The target is large ribosomal subunit protein uL13 from the Parcubacteria group.

Target sequence: MTMARIIHTIDAADKIAGRLASQIAVLLQGKHKPSYQPNIDGGDAVHIENAGKMRFSGKKLEKKVYHRFTGYPGGIRTTRLSELFENRPEHVLRMMVQNMLPKNKLRNGMLKRLSFVKDKK

Starting nanobody, numbered sequentially along the chain: QVQLVESGGGLVQAGGSLRLSCAASERIDDDYAVGWFRQAPGKEREFVAAIYLIAGRTDYADSVKGRFTISRDNNKNTISLQMNSLKPEDTAVYYCAALDLTRVRYGRPGYDHWGQGTQVTVSS

The two are predicted to dock like this:
């Protein structure tokens, strides 16, 4: 009945990225709530600390590669997960979560509730 | 597969207190949410309280907010519901339930693991 929006602050250090991303996706969608309805954006907000200290299962960090079409002739780029994680760990987690959310009109609103605590100094 | 056993129910006078416990057969780690639900005769089961173990946040139904407290025991696999200022309207069978946040099914959200329930009766 009540759909209070909660903020979950999660320390990502030593968490397995895939499992963490799944939990974030559930929290953003509100699937943990008894009041969940797929057409209503009743999910929670998630603030992530220490995204750069996540772990990956198996050999994913070494083996996973991302391909991206740039829209220009000859414009396929490949980036290793290891490079992307080293430089942009928050972006890696955001992409993983984005890929786990249903592709519907509510997705962008859900992703806006995923934020990362900025480092000081 | 996690199995849940509730305890602590009973008969209590209005204004009194009870503490319910939910013991899990397996470790309930950060992957889980644990909730309490209740069902009075002739009524639909309703949400009471939940704790989301990944960050320790809690949620309560409006009807129990300020009177009930859900918490995790220091030692482990037990989730408790402290119920204060009990009213006859709180009379119900109380169920503990768990949800694995990493395994939520598409199109069928909700708690997957349920205890058998414990009766709470609040007399006037």
């Amino acid at each position: 009945m009540t759909m209070a929006r909660i903020i979950h602050t999660i320390d990502a250090a030593d968490k397995i990225a895939g499992r963490l991303a799944s939990q974030i996706a559930v929290l953003l969608q509100g699937k943990h709530k008894p009041s969940y309805q797929p057409n209503i954006d009743g999910g929670d907000a998630v603030h992530i600390e220490n995204a750069g200290k996540m772990r990956f299962s198996g050999k994913k960090l070494e083996k996973k590669v991302y391909h991206r079409f740039t829209g220009y002739p000859g414009g396929i780029r490949t980036t290793r997960l290891s490079e992307l994680f080293e430089n942009r760990p928050e972006h890696v987690l955001r992409m993983m979560v984005q890929n786990m959310l249903p592709k519907n009109k509510l997705r962008n609103g859900m992703l806006k509730r995923l934020s990362f605590v900025k480092d000081k100094k | 597969q996690v199995q849940l056993v509730e305890s602590g129910g009973g008969l209590v006078q209005a204004g009194g207190s009870l503490r319910l416990s939910c013991a899990a057969s397996e470790r309930i780690d950060d992957d889980y949410a644990v909730g309490w639900f209740r069902q009075a005769p002739g009524k639909e089961r309703e949400f009471v309280a939940a704790i989301y173990l990944i960050a320790g946040r809690t949620d309560y139904a409006d009807s129990v907010k300020g009177r009930f407290t859900i918490s995790r025991d220091n030692n482990k696999n037990t989730i408790s519901l402290q119920m204060n200022s009990l009213k006859p309207e709180d009379t119900a069978v109380y169920y503990c339930a768990a949800l694995d946040l990493t395994r939520v099914r598409y199109g069928r959200p909700g708690y997957d693991h349920w205890g058998q329930g414990t009766q709470v009766t609040v007399s006037s």

Every structure and every effect on binding described here comes from a computational prediction rather than a measurement.

The first step makes three replacements in the binder's CDR3: Leu101 to Gln, Thr102 to Leu and Val104 to Trp. The complex with this variant is predicted to be far less tight than with the starting design, which remains the current lead. In that design, Leu101 only grazes the target, Thr102 rests on target Gln23, and Val104 lies against target Val26 and Lys31. Tryptophan may be too bulky there, but the variant cannot be placed reliably, and the three effects cannot be separated.

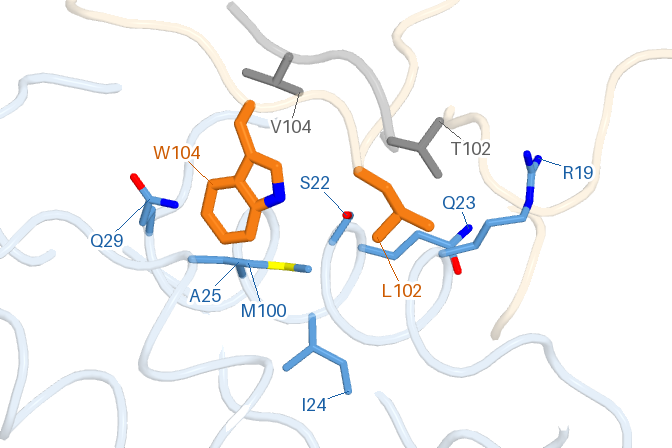
Val104 to Trp and Thr102 to Leu, overlaid on the earlier pose near target Arg19, Ser22 and Gln23, with old side chains gray, new ones orange and target residues blue. These views use one predicted model apiece and draw its polar contacts as dashes; the text counts only contacts that most of the models share.

Next comes Asp59 to Ser, alone, in CDR2, and predicted binding worsens sharply. The aspartate packs against target Ile6; with serine, no dependable binding position emerges. A shorter side chain might lose that packing, though one modest contact hardly explains so large a drop.

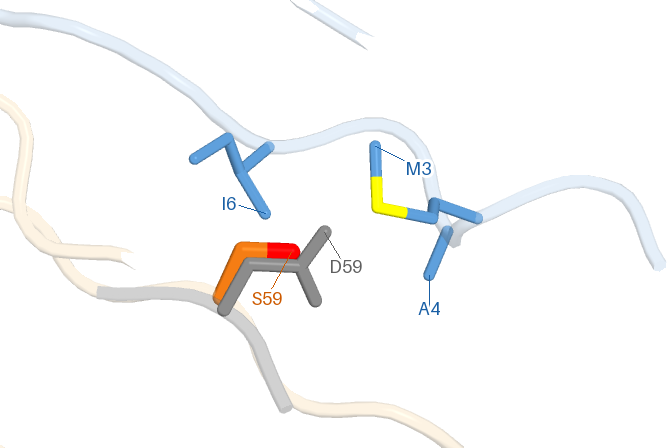
Asp59 to Ser, with target Met3, Ala4 and Ile6.

With Asp31 to Ser in CDR1, one would expect the binder to hold the target far more tightly, and this variant becomes the current lead. The aspartate forms a salt bridge with target Arg19 and a hydrogen bond to Gln23, whereas serine merely brushes both. Meanwhile, binder Arg105 gains packing against target Ser22. Losing two polar interactions does not explain a gain, so the benefit may come from a small shift in how the loops sit.

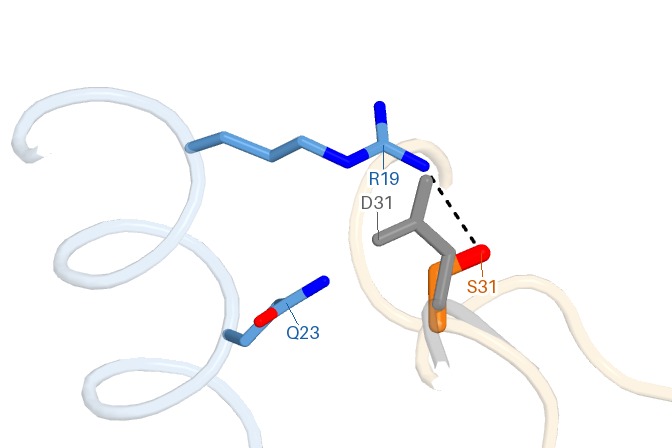
Asp31 to Ser, with target Arg19 and Gln23.

As for Asp30 to Lys in CDR1, with Tyr106 to Arg and Tyr111 to Arg in CDR3, the binder is predicted to end up binding much worse. In the current lead, Asp30 pairs with target Lys15, Tyr106 has no persistent contact, and Tyr111 skims target His32 and Pro34. The variant's position is uncertain. Lysine facing Lys15 would plausibly turn attraction into repulsion, but the arginines may contribute too.

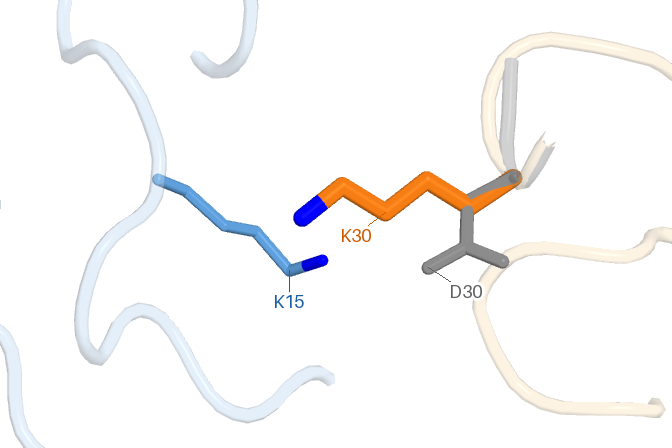
Asp30 to Lys, overlaid on the earlier pose beside target Lys15.

The following step combines Tyr52 to Phe and Ala55 to Ile in CDR2 with Tyr111 to Lys. Per the model, this probably lowers affinity greatly. Tyr52 lies against target Ile6, His8 and His32, and Ala55 against His8. Removing a hydroxyl, enlarging a small side chain and adding a charge could each disturb the fit, and there is no trustworthy complex to show which does.

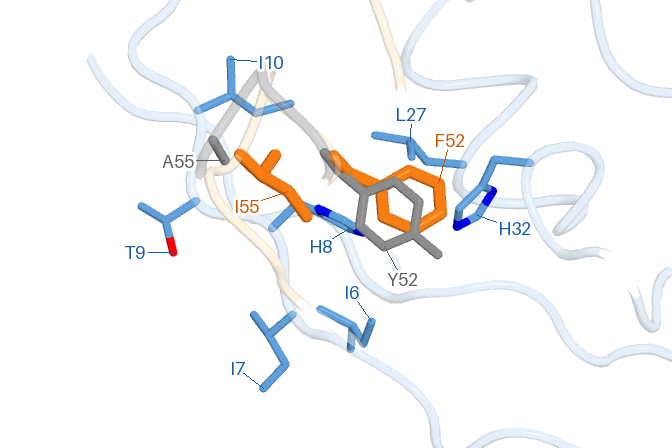
Tyr52 to Phe and Ala55 to Ile, overlaid on the earlier pose near target Ile6, His8 and His32.

With Leu99 to Val, Leu101 to Phe and Arg105 to Tyr, all in CDR3, the modelled complex is far weaker than that of the current lead. Before the change, Leu99 touches target His32, Leu101 touches Gln23, and Arg105 both packs against and hydrogen-bonds to Ser22. The variant finds no convincing position, so no single replacement can be blamed.

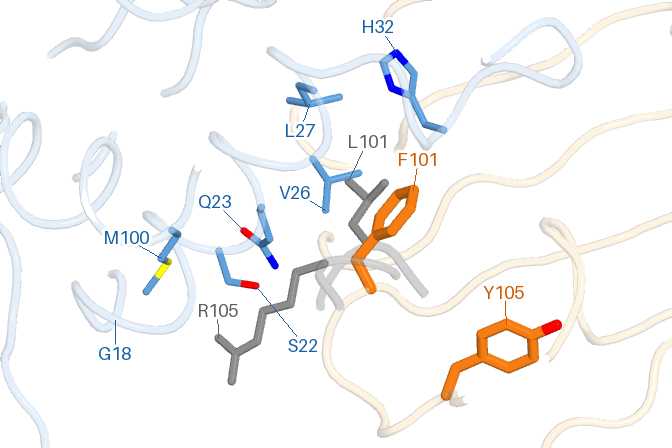
Arg105 to Tyr and Leu101 to Phe, overlaid on the earlier pose near target Ser22, Gln23 and Val26.

Now consider Leu99 to Asp, Thr102 to Asp and Arg105 to Val: predicted binding falls steeply. Thr102 in the current lead packs on target Arg19 and Gln23, and Leu99 on His32. Carboxylates at these packing sites may be costly to shield from water, while valine cannot make the side-chain hydrogen bond to target Ser22. These are inferences, since the new arrangement is unresolved.

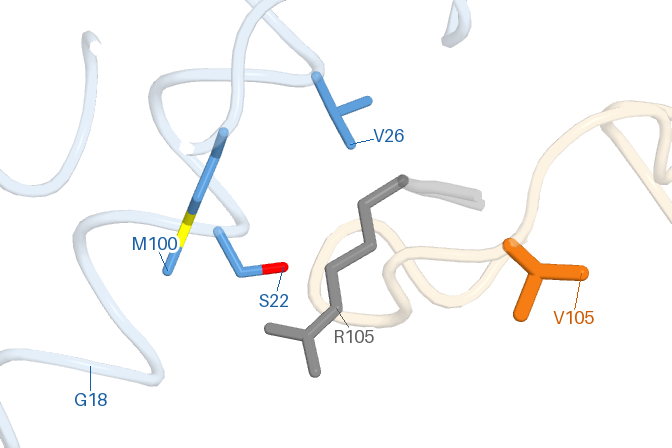
Arg105 to Val, overlaid on the earlier pose near target Ser22, Val26 and Met100.

One would expect the Ala55 to Leu variant to bind far more weakly than the current lead. Alanine's methyl group sits against target His8, and with leucine the model cannot settle on a complex. This isolated replacement, consistent with the earlier variant carrying isoleucine here, suggests that the site has little spare room.

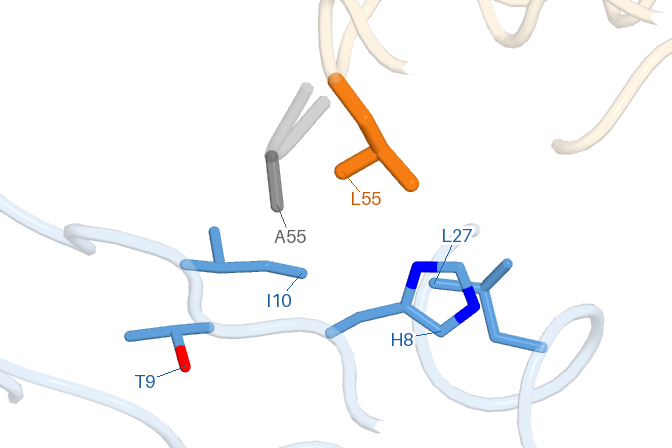
Ala55 to Leu, with target His8, Thr9 and Ile10.

As for Ile54 to Tyr in CDR2, modelled binding ends up much worse. Isoleucine packs on target Ile10 and Gln23; tyrosine instead lies along His8, Thr9 and Ile10 and hydrogen-bonds to His8. Binder Leu101 also reaches target Leu27, and binder Gly110 makes a backbone hydrogen bond with target Lys31. However, binder Ala55 and Arg57 lose their packing on His8, and Arg105 its packing on Ser22. The ring seems to displace its neighbours, showing that new contacts need not add up to a better fit.

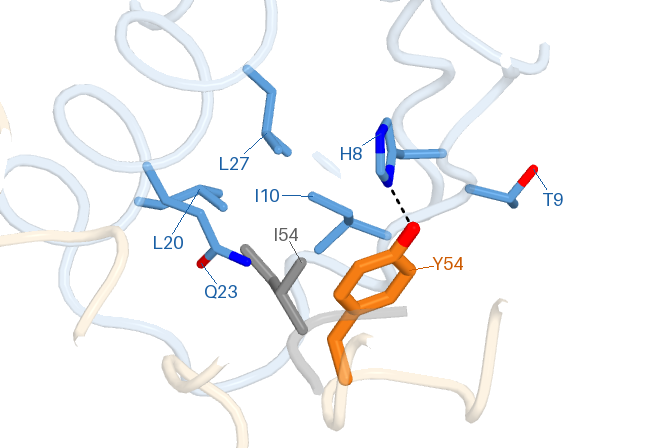
Ile54 to Tyr, with target His8, Thr9, Ile10 and Gln23.

Per the model, Asp30 to Trp, Tyr52 to Leu and Val104 to Tyr together probably cut affinity drastically. They remove the charge that pairs with target Lys15, take away the ring against Ile6, His8 and His32, and add bulk beside Val26 and Lys31. Any of these could matter, and the variant has no reliable placement.

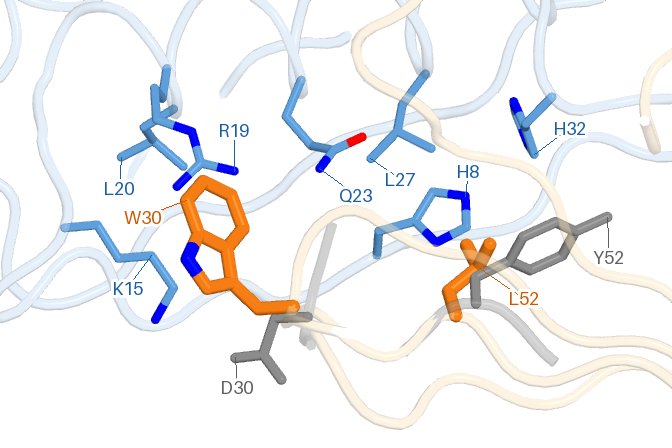
Tyr52 to Leu and Asp30 to Trp, with target His8, Lys15, Arg19 and His32.

The complex with the Leu99 to Tyr variant is predicted to be far less tight than with the current lead. Leucine packs on target His32, while tyrosine extends to Val26 and Lys31 as well. Binder Leu101 gains packing on Val26 and Leu27, and the backbone of binder Asp30 bonds to target Gln23. In exchange, binder Ala55 loses its packing on His8, Val104 on Lys31, and Arg105 on Ser22. The larger side chain apparently claims space at its neighbours' expense.

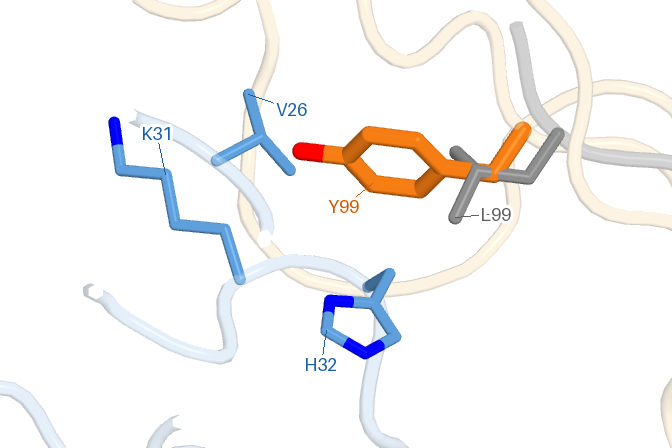
Leu99 to Tyr, with target Val26, Lys31 and His32.

The next replacements are Asp29 to Asn in CDR1, Tyr52 to Met and Arg105 to His, and computed binding worsens greatly. Asp29 forms a salt bridge with target Arg19 in the current lead, which neutral asparagine cannot keep. The Tyr52 ring and the Arg105 contact with target Ser22 are altered at the same time. With no clear binding position, the cause stays open.

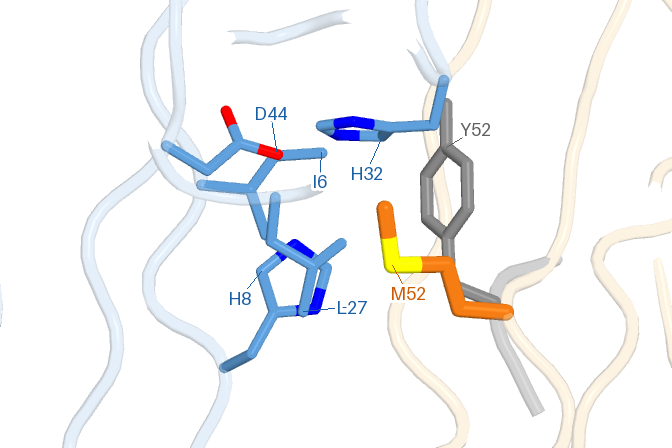
Tyr52 to Met, overlaid on the earlier pose near target Ile6, His8 and His32.

With Asp59 to Glu, Val104 to Leu and Tyr111 to His, one would expect much weaker binding. The first two lengthen side chains that already touch the target, at Ile6 and at Val26 and Lys31 respectively, while the third alters a glancing contact with His32 and Pro34. The model cannot position this variant with any certainty. Even conservative replacements can evidently be disruptive in combination.

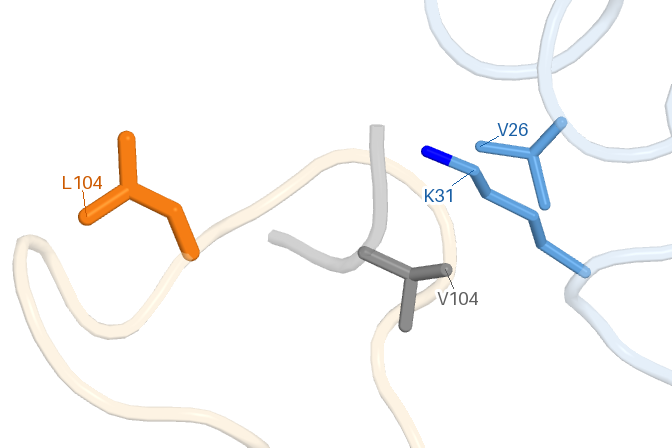
Val104 to Leu, overlaid on the earlier pose beside target Val26 and Lys31.

As for Leu99 to Ile, Thr102 to Ile and Arg105 to Tyr, the binder is predicted to end up binding better, and this becomes the current lead. Ile99 only grazes target Lys31 and His32, and Ile102 keeps the packing on Arg19 and Gln23. Tyr105 gives up the hydrogen bond to Ser22 but spreads across target Ser22, Ala25, Val26 and Met100. Binder Leu101 gains packing on Leu27, and the backbones of binder Val104 and Gly107 bond to target Lys31. Broader nonpolar contact plausibly helps. Yet Tyr105 also appears in the much weaker variant with Val99 and Phe101, so the credit belongs to the combination.

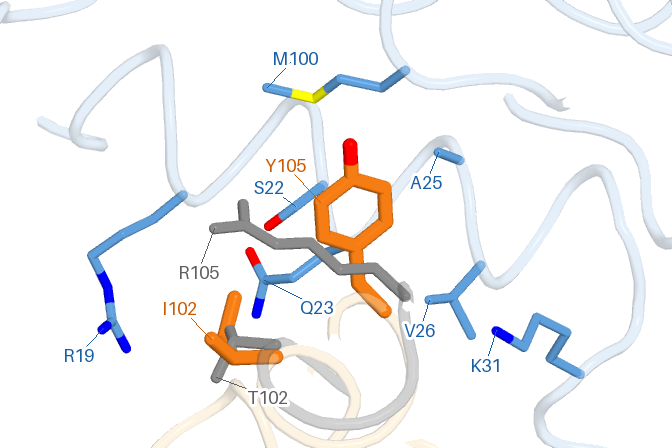
Arg105 to Tyr and Thr102 to Ile, with target Arg19, Ser22, Gln23, Ala25, Val26 and Met100.

Per the model, Ser31 to Asp, Asp100 to Arg and Tyr105 to Gln together probably boost affinity, and they are carried forward. The restored Asp31 packs on target Arg19 and hydrogen-bonds to Gln23. Binder position 100 has no lasting target contact before or after. Gln105 keeps the packing on Ser22 and Val26 and hydrogen-bonds to target Gln29 and the backbone of target Met100, while its own backbone bonds to target Lys31. Binder Tyr106 now packs on and bonds to Ser22, although Gly107 and Pro109 lose their contacts with Lys31. The new polar network may outweigh those losses, but no replacement is isolated. In particular, this does not show that aspartate is preferable to serine at position 31.

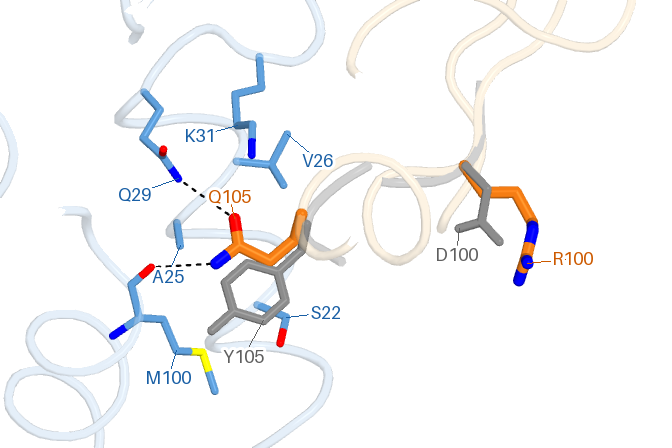
Tyr105 to Gln and Asp100 to Arg, with target Ser22, Val26, Gln29, Lys31 and Met100.

This design is the best overall, with a confidently modelled interface and far better predicted binding than the start. It differs from the start by Ile99, Arg100, Ile102 and Gln105.

Final sequence: QVQLVESGGGLVQAGGSLRLSCAASERIDDDYAVGWFRQAPGKEREFVAAIYLIAGRTDYADSVKGRFTISRDNNKNTISLQMNSLKPEDTAVYYCAAIRLIRVQYGRPGYDHWGQGTQVTVSS

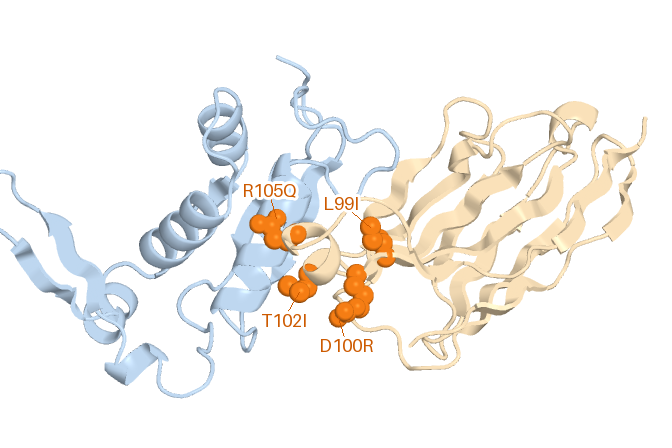
The final complex, with the target pale blue, the binder pale orange and side chains that differ from the start as orange spheres.

For this target, the predictions favor acidic binder residues at 29 and 30, facing target Arg19 and Lys15, while the choice at 31 seems to depend on context. In CDR2, they favor keeping Tyr52, aliphatic Ile54, small Ala55, Arg57 and Asp59 against the target strand from Ile6 to Ile10. Binder framework residues Phe37 and Phe47, with Tyr111, cover target Pro34, and binder Pro109 meets target Tyr36.

Along the target helix from Arg19 to Gln29, the predictions favor medium-sized aliphatic side chains at binder positions 101, 102 and 104, with another at 99 near target His32. Position 105 appears best served by a side chain that can both pack and hydrogen-bond, such as glutamine, alongside Tyr106. The clearest things to avoid, each tested alone, are aromatic bulk at 54 or 99, leucine at 55 and serine at 59. Removing the acids at 29 or 30, enlarging Val104 and replacing Tyr52 also look unfavorable, though that evidence comes only from combined replacements.